Biochemist: The target is an MmcQ/YjbR family DNA-binding protein, or possibly one domain of it: MADDVDAIFQRLKRLTAEAGLPDVEESTSYGNPALKVGGKSFVAVKNAETIVISISLDDKEHLLEMAPDVYFQTDHYVGWPHLPVRAAVIGDEELRLRLIGAWLFRAPKKLAAGFKDQARS

The starting design is a 64-residue minibinder: MSFEEIIREIERKYSKQYDYFQIKKELREPLKEWAKLFRRGELSEEERRILRYGILLYLKMSLR

Modelled complex:
Amino acid sequence: MADDVDAIFQRLKRLTAEAGLPDVEESTSYGNPALKVGGKSFVAVKNAETIVISISLDDKEHLLEMAPDVYFQTDHYVGWPHLPVRAAVIGDEELRLRLIGAWLFRAPKKLAAGFKDQARS
Amino acid sequence: MSFEEIIREIERKYSKQYDYFQIKKELREPLKEWAKLFRRGELSEEERRILRYGILLYLKMSLR
């Protein structure tokens, strides 16, 4: 189980690198392995089953409705821009897209704008 | 109209105008309905792949 947390975190690091996300820092968030941009956490490994990822409240509502096998919510996160994700269920392409979205949500505006211009392919 | 046809039509209708927001918006209800069928085990393997394609399309439109 503890090695599953590290395996999930390595997966997150690999996918952020593959997505070309600049200025990503490894850190912790409330004792959990996390990735940050501009000093703000955009994703963390909560436990051996769960990734928690930054997201707008609007997109969170829609993903909970359209992909409830992947995304879920506990009382702790209600009303917050944090979305629990079932690590074992989410595929790499979907997770990569969520990581880009989370990074954009937290990144400084100038950095985000520069990335969007180059990510048009 | 099948779910595949619905998704493809939404994509085709707006892709020439690059109206990614409208694609994203129009995908919401079909994806929610298909997610219900998936949870009940009512989708074939092909239909599950189409649902996955639709969710990925929704996420891509969100990134613009």
């Amino acid at each position: 189980m503890a090695d599953d947390v590290d395996a999930i975190f390595q997966r997150l690091k690999r996918l952020t690198a593959e997505a070309g996300l600049p200025d990503v820092e490894e850190s912790t968030s409330y004792g959990n392995p996390a990735l940050k941009v501009g000093g703000k956490s955009f994703v963390a490994v909560k436990n051996a089953e769960t990734i928690v990822i930054s997201i707008s409240l609007d997109d969170k509502e829609h993903l909970l409705e359209m992909a409830p096998d992947v995304y879920f919510q506990t009382d702790h996160y209600v009303g917050w821009p944090h979305l629990p994700v079932r690590a074992a269920v989410i595929g790499d392409e979907e997770l990569r897209l969520r990581l880009i979205g989370a990074w954009l949500f937290r990144a400084p505006k100038k950095l985000a704008a520069g990335f969007k211009d180059q990510a048009r392919s | 109209m099948s779910f595949e046809e619905i998704i493809r039509e939404i994509e085709r209708k707006y892709s020439k105008q690059y109206d990614y927001f409208q694609i994203k918006k129009e995908l919401r209800e079909p994806l929610k309905e298909w997610a219900k069928l998936f949870r009940r085990g009512e989708l074939s393997e092909e239909e599950r792949r189409i649902l996955r394609y639709g969710i990925l399309l929704y996420l891509k439109m969100s990134l613009r």

Where does it sit?

Structural biologist: Its second and third helices cover target residues D58 to D69 and a helix bearing E93, E94, L97 and I100, a surface both acidic and hydrophobic. All structures and outcomes here are computed, not measured.

Biochemist: Are the binder substitutions R28Q, L56F and Y58N expected to increase affinity?

Structural biologist: No; a large decrease is expected. Glutamine cannot keep R28's salt bridge to target D58, asparagine lacks the ring Y58 lays against target L63 and M66, and phenylalanine adds bulk near target E94. No reliable pose emerges, so the cause is uncertain.

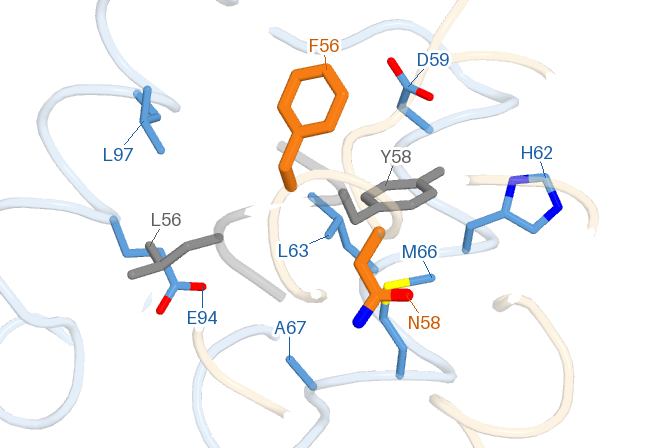
L56F and Y58N overlaid on the earlier pose near target L63, M66 and E94, with old side chains gray, new ones orange and target residues blue. The close-ups each come from a single predicted structure, whose polar contacts are dashed; the text follows the consensus of the predictions, so the two can differ.

Biochemist: What's the likely effect of A35L with R39M?

Structural biologist: A large loss in binding is predicted. A35 rests against target M66, and R39 against target P68. Leucine may not fit where alanine does, though this variant cannot be placed with confidence.

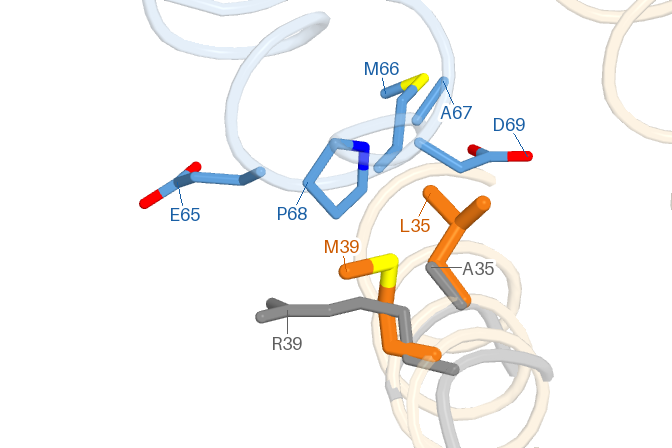
A35L and R39M overlaid on the earlier pose near target M66 and P68.

Biochemist: Do R28S, K32R and R39G strengthen the binder's hold?

Structural biologist: No, predicted binding gets much weaker, with no settled pose. Serine gives up the charge facing target D58, arginine reshapes the partner of target E65, and glycine may loosen helix 2.

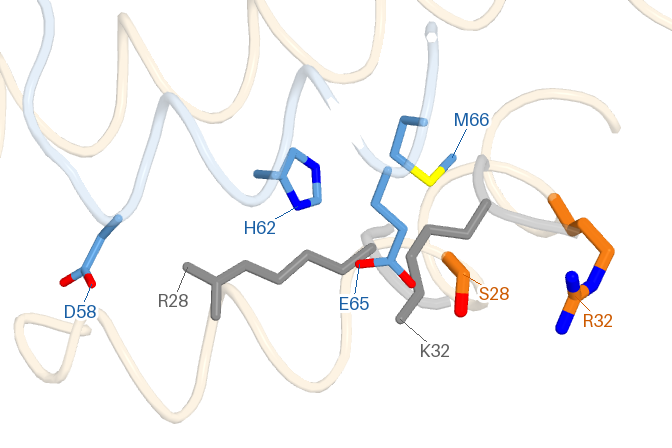
R28S and K32R near target D58, H62 and E65.

Biochemist: Should K60N with L63F raise affinity?

Structural biologist: No; a steep drop is expected. K60 pairs with target E93, while binder L63 touches target L97 and I100. Lost charge or an ill-fitting ring could matter, but the new contacts are unresolved.

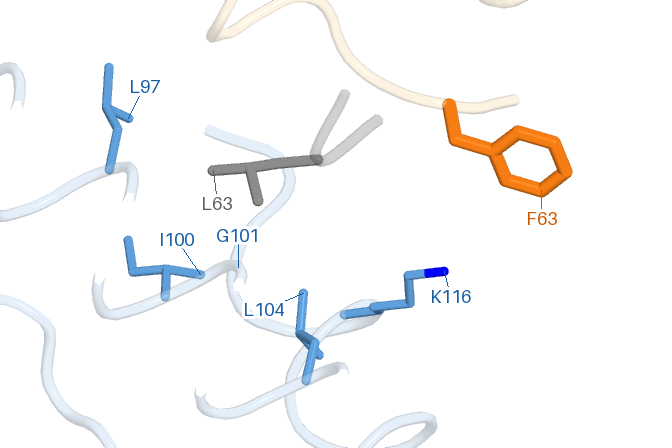
Binder L63F overlaid on the earlier pose near target L97 and I100.

Biochemist: What are I23L and L51Y likely to do?

Structural biologist: They are predicted to improve binding, making this variant the current lead. Neither original residue has a steady target contact, nor does L23. Y51, however, hydrogen-bonds to the backbone of target M66, which leucine's side chain cannot do, and binder I55 now meets that methionine. The tyrosine is the plausible contributor, though it isn't tested alone.

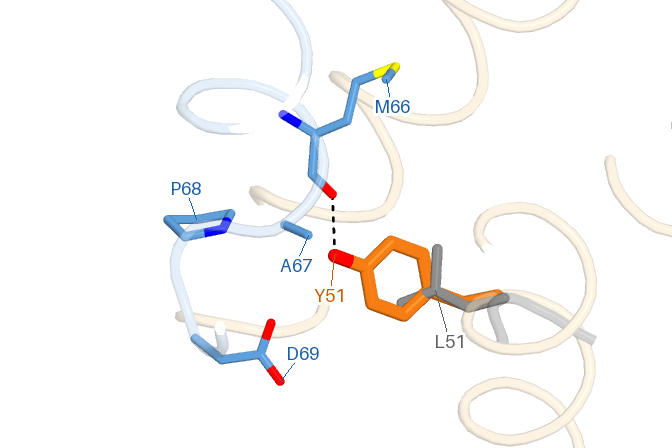
L51Y near target M66, A67 and P68.

Biochemist: Do R28W, L56M and L63G tighten the hold?

Structural biologist: No, modelled binding is far weaker, and the placement is unclear. Tryptophan may crowd target H62, while glycine removes the side chain facing the target's hydrophobic I100 and is a poor helix former.

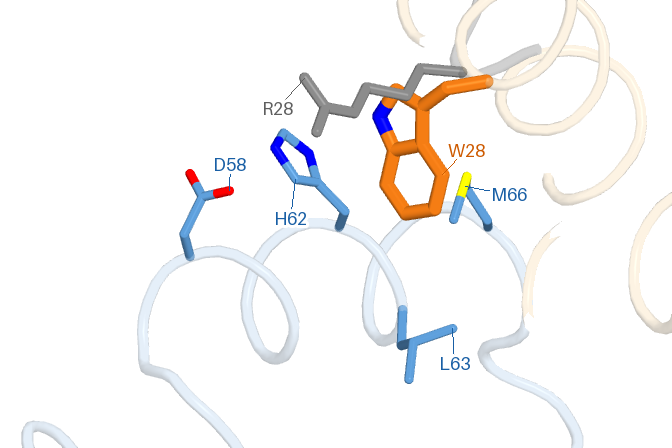
R28W overlaid on the earlier pose near target D58, H62 and M66.

Biochemist: Is higher affinity expected from Y14F, Q17N and F38A?

Structural biologist: No; essentially no change is expected, so they aren't kept. Binder positions 14 and 17 make no lasting contact, and A38 loses F38's contact with target D69. Binder R28 trades its salt bridge for a hydrogen bond to target H62, and Y58 gains hydrogen bonds to target D59 and H62. The ring at 38 seems dispensable here.

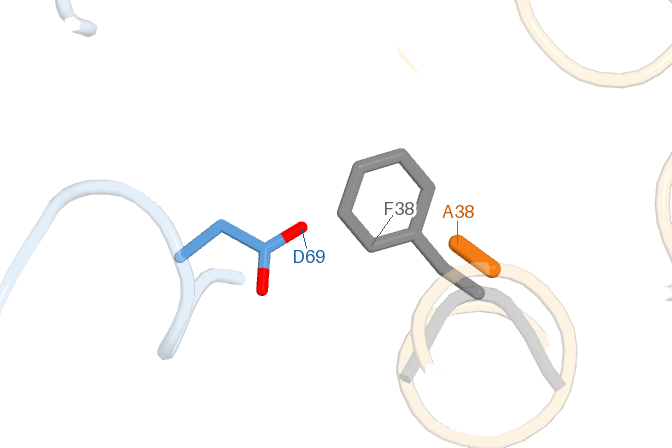
F38A beside target D69.

Biochemist: What's the likely effect of Q17G, R28A and R39M?

Structural biologist: A gain is predicted, and this becomes the current lead. G17 stays off the interface. A28 keeps target H62 but gives up D58 and M66, while M39 reaches target D69 as well as P68. Binder K32 now leans on target H62, and Y58 hydrogen-bonds to target D59. Salt bridges from binder R52 to target D69 and K60 to target E93 disappear, so close fit may matter more than those charge pairs. Tolerating M39 here also casts suspicion on A35L in their earlier pairing.

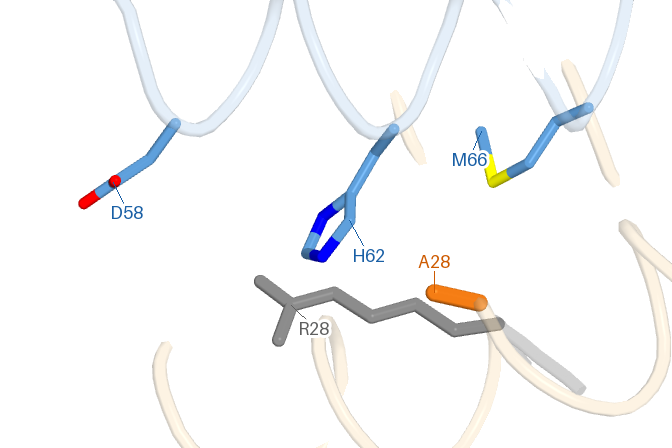
R28A near target D58, H62 and M66.

Biochemist: Do K24T, I55Y and Y58L strengthen binding?

Structural biologist: No, it is predicted to weaken greatly. Threonine forfeits K24's salt bridge to target D59, leucine cannot make Y58's hydrogen bonds to target D59 and H62, and Y55 may crowd target M66. Without a dependable pose, these remain inferences.

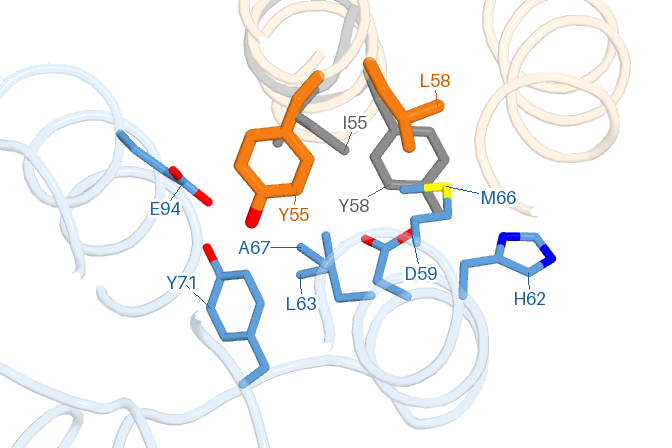
I55Y and Y58L overlaid on the earlier pose near target D59, H62 and M66.

Biochemist: Are L31Y, S62R and R64Y expected to increase affinity?

Structural biologist: No; a large decrease is expected, with no convincing arrangement. L31 lies against target M66 and S62 grazes target D59, so larger residues may not fit. Any benefit from removing R64's positive charge near target R120 is apparently outweighed.

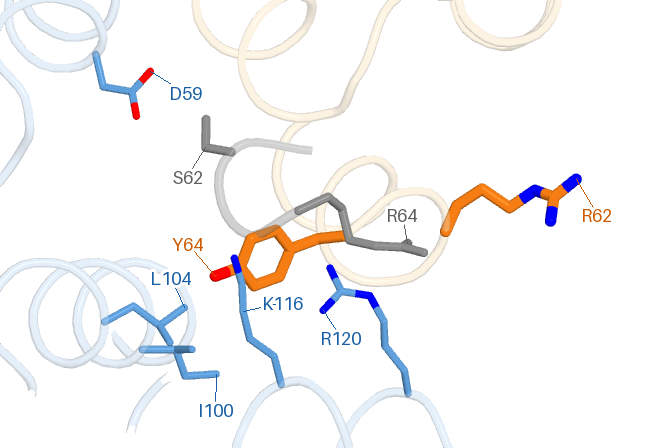
S62R and R64Y overlaid on the earlier pose near target D59 and R120.

Biochemist: What's likely with A28T, I55Y and L59I?

Structural biologist: The prediction is a large loss, with the pose uncertain. L59 nestles among target L63, E94, L97 and R98, where isoleucine's different branching may fit poorly, and threonine adds bulk beside target H62. I55Y again accompanies a loss, but is not isolated.

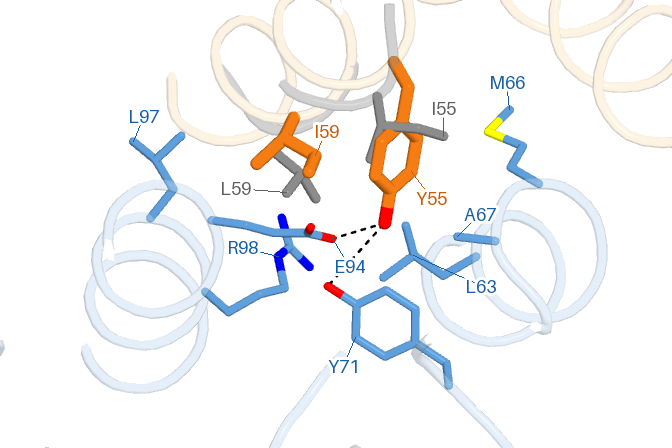
L59I and I55Y near target L63, M66 and L97.

Biochemist: Do A28V, L31S and K60T strengthen the hold?

Structural biologist: No, predicted binding stays roughly where it was, and the current lead stands. V28 adds contact with target M66, S31 still touches it, and T60 only brushes target L97. Binder A35 and I55 gain target P68 and A67 respectively, while K32 leaves target H62. These shifts may cancel.

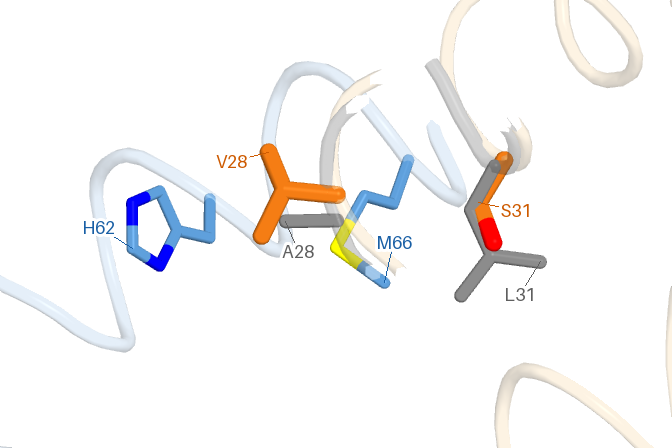
A28V and L31S near target H62 and M66.

Biochemist: Should K25R, L59K and L63K increase affinity?

Structural biologist: No; a sharp decrease is expected, with no trustworthy pose. K25 has no steady contact, but both leucines cover hydrophobic surface, including target L97 and I100. Burying lysine's charge there is probably costly, despite the nearby acids.

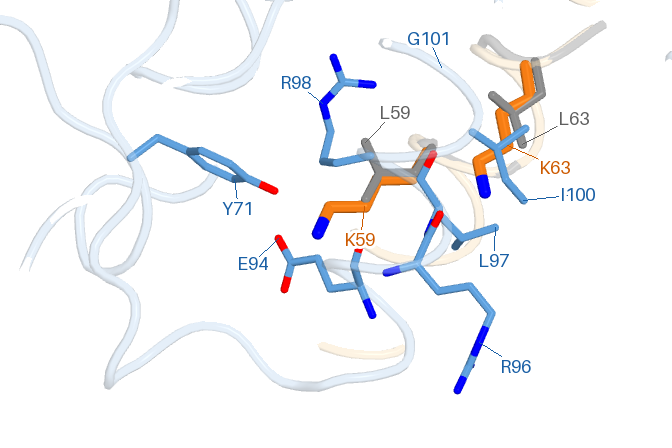
Binder L59K and L63K overlaid on the earlier pose near target E94, L97 and I100.

Biochemist: What's the likely effect of K32N with S62H?

Structural biologist: Predicted binding is much weaker. Asparagine, short and neutral, cannot reproduce K32's salt bridge to target E65, and histidine may be too large beside target D59. The new geometry is unresolved, and either could be responsible.

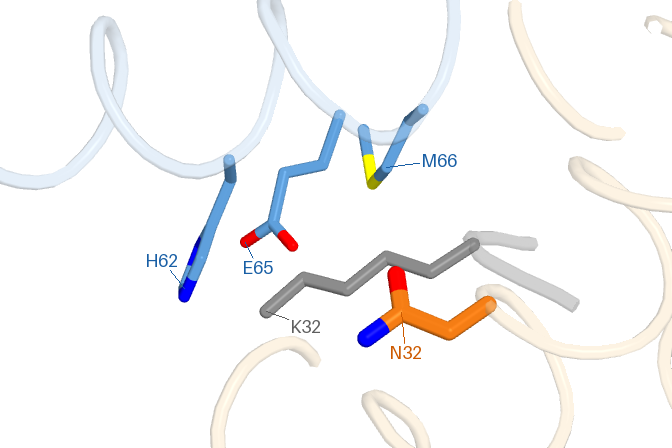
K32N overlaid on the earlier pose near target H62 and E65.

Biochemist: Do L31I and Y51D improve the grip?

Structural biologist: No, computed binding falls steeply, and no clear pose remains. Aspartate is probably too short for Y51's hydrogen bond to the target M66 backbone, and brings negative charge near target D69. Isoleucine may also disturb packing against that methionine.

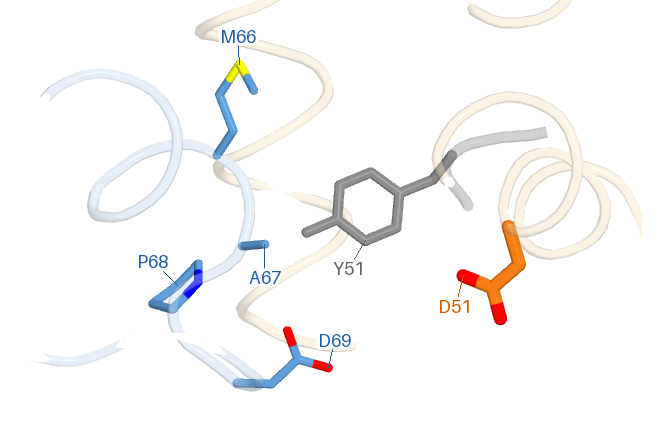
Y51D overlaid on the earlier pose near target M66 and D69.

Biochemist: Are Y14F, S15N and R64Q expected to increase affinity?

Structural biologist: Yes, an increase is expected, and all are kept. Binder positions 14 and 15 have no steady target contact before or after. R64 sits near the like-charged target R120, whereas neutral Q64 makes a backbone hydrogen bond with target K116. Relieved repulsion is a plausible reason, though the helix 1 substitutions could contribute.

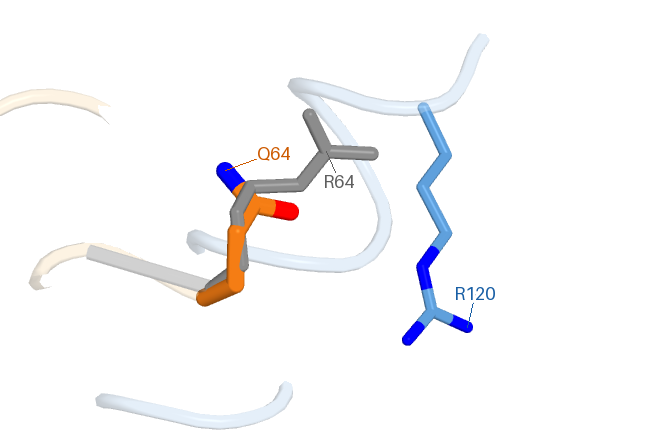
R64Q near target R120.

Biochemist: Which design comes out best overall?

Structural biologist: That one, predicted to bind far better than the start, with a confidently modelled interface. It carries Y14F, S15N, Q17G, I23L, R28A, R39M, L51Y and R64Q: MSFEEIIREIERKFNKGYDYFQLKKELAEPLKEWAKLFMRGELSEEERRIYRYGILLYLKMSLQ

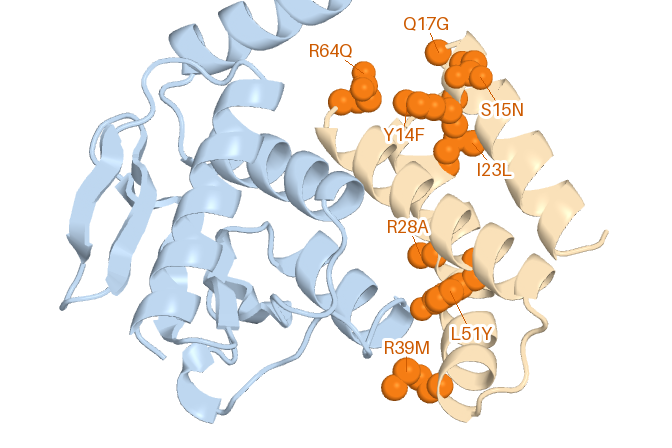
The final complex, with the target pale blue, the binder pale orange and side chains that differ from the start as orange spheres.

Biochemist: So what does this target want from a binder?

Structural biologist: The predictions favor hydrophobic cover for target M66, from binder L31, a small A35 and I55, and leucines at binder 56, 59 and 63 along the helix bearing target L97 and I100. Around that core they favor tyrosines at 51 and 58, hydrogen-bonding to the target M66 backbone and to target D59 and H62, and lysines at 24 and 32 to pair with target D59 and E65. A small residue suits binder position 28, methionine suits 39, and neutral glutamine suits 64.

They disfavor charge at binder 59 and 63, an acid at 51, and extra bulk at 31, 35, 55 or 62. Because the substitutions come in groups, each of these preferences remains an inference.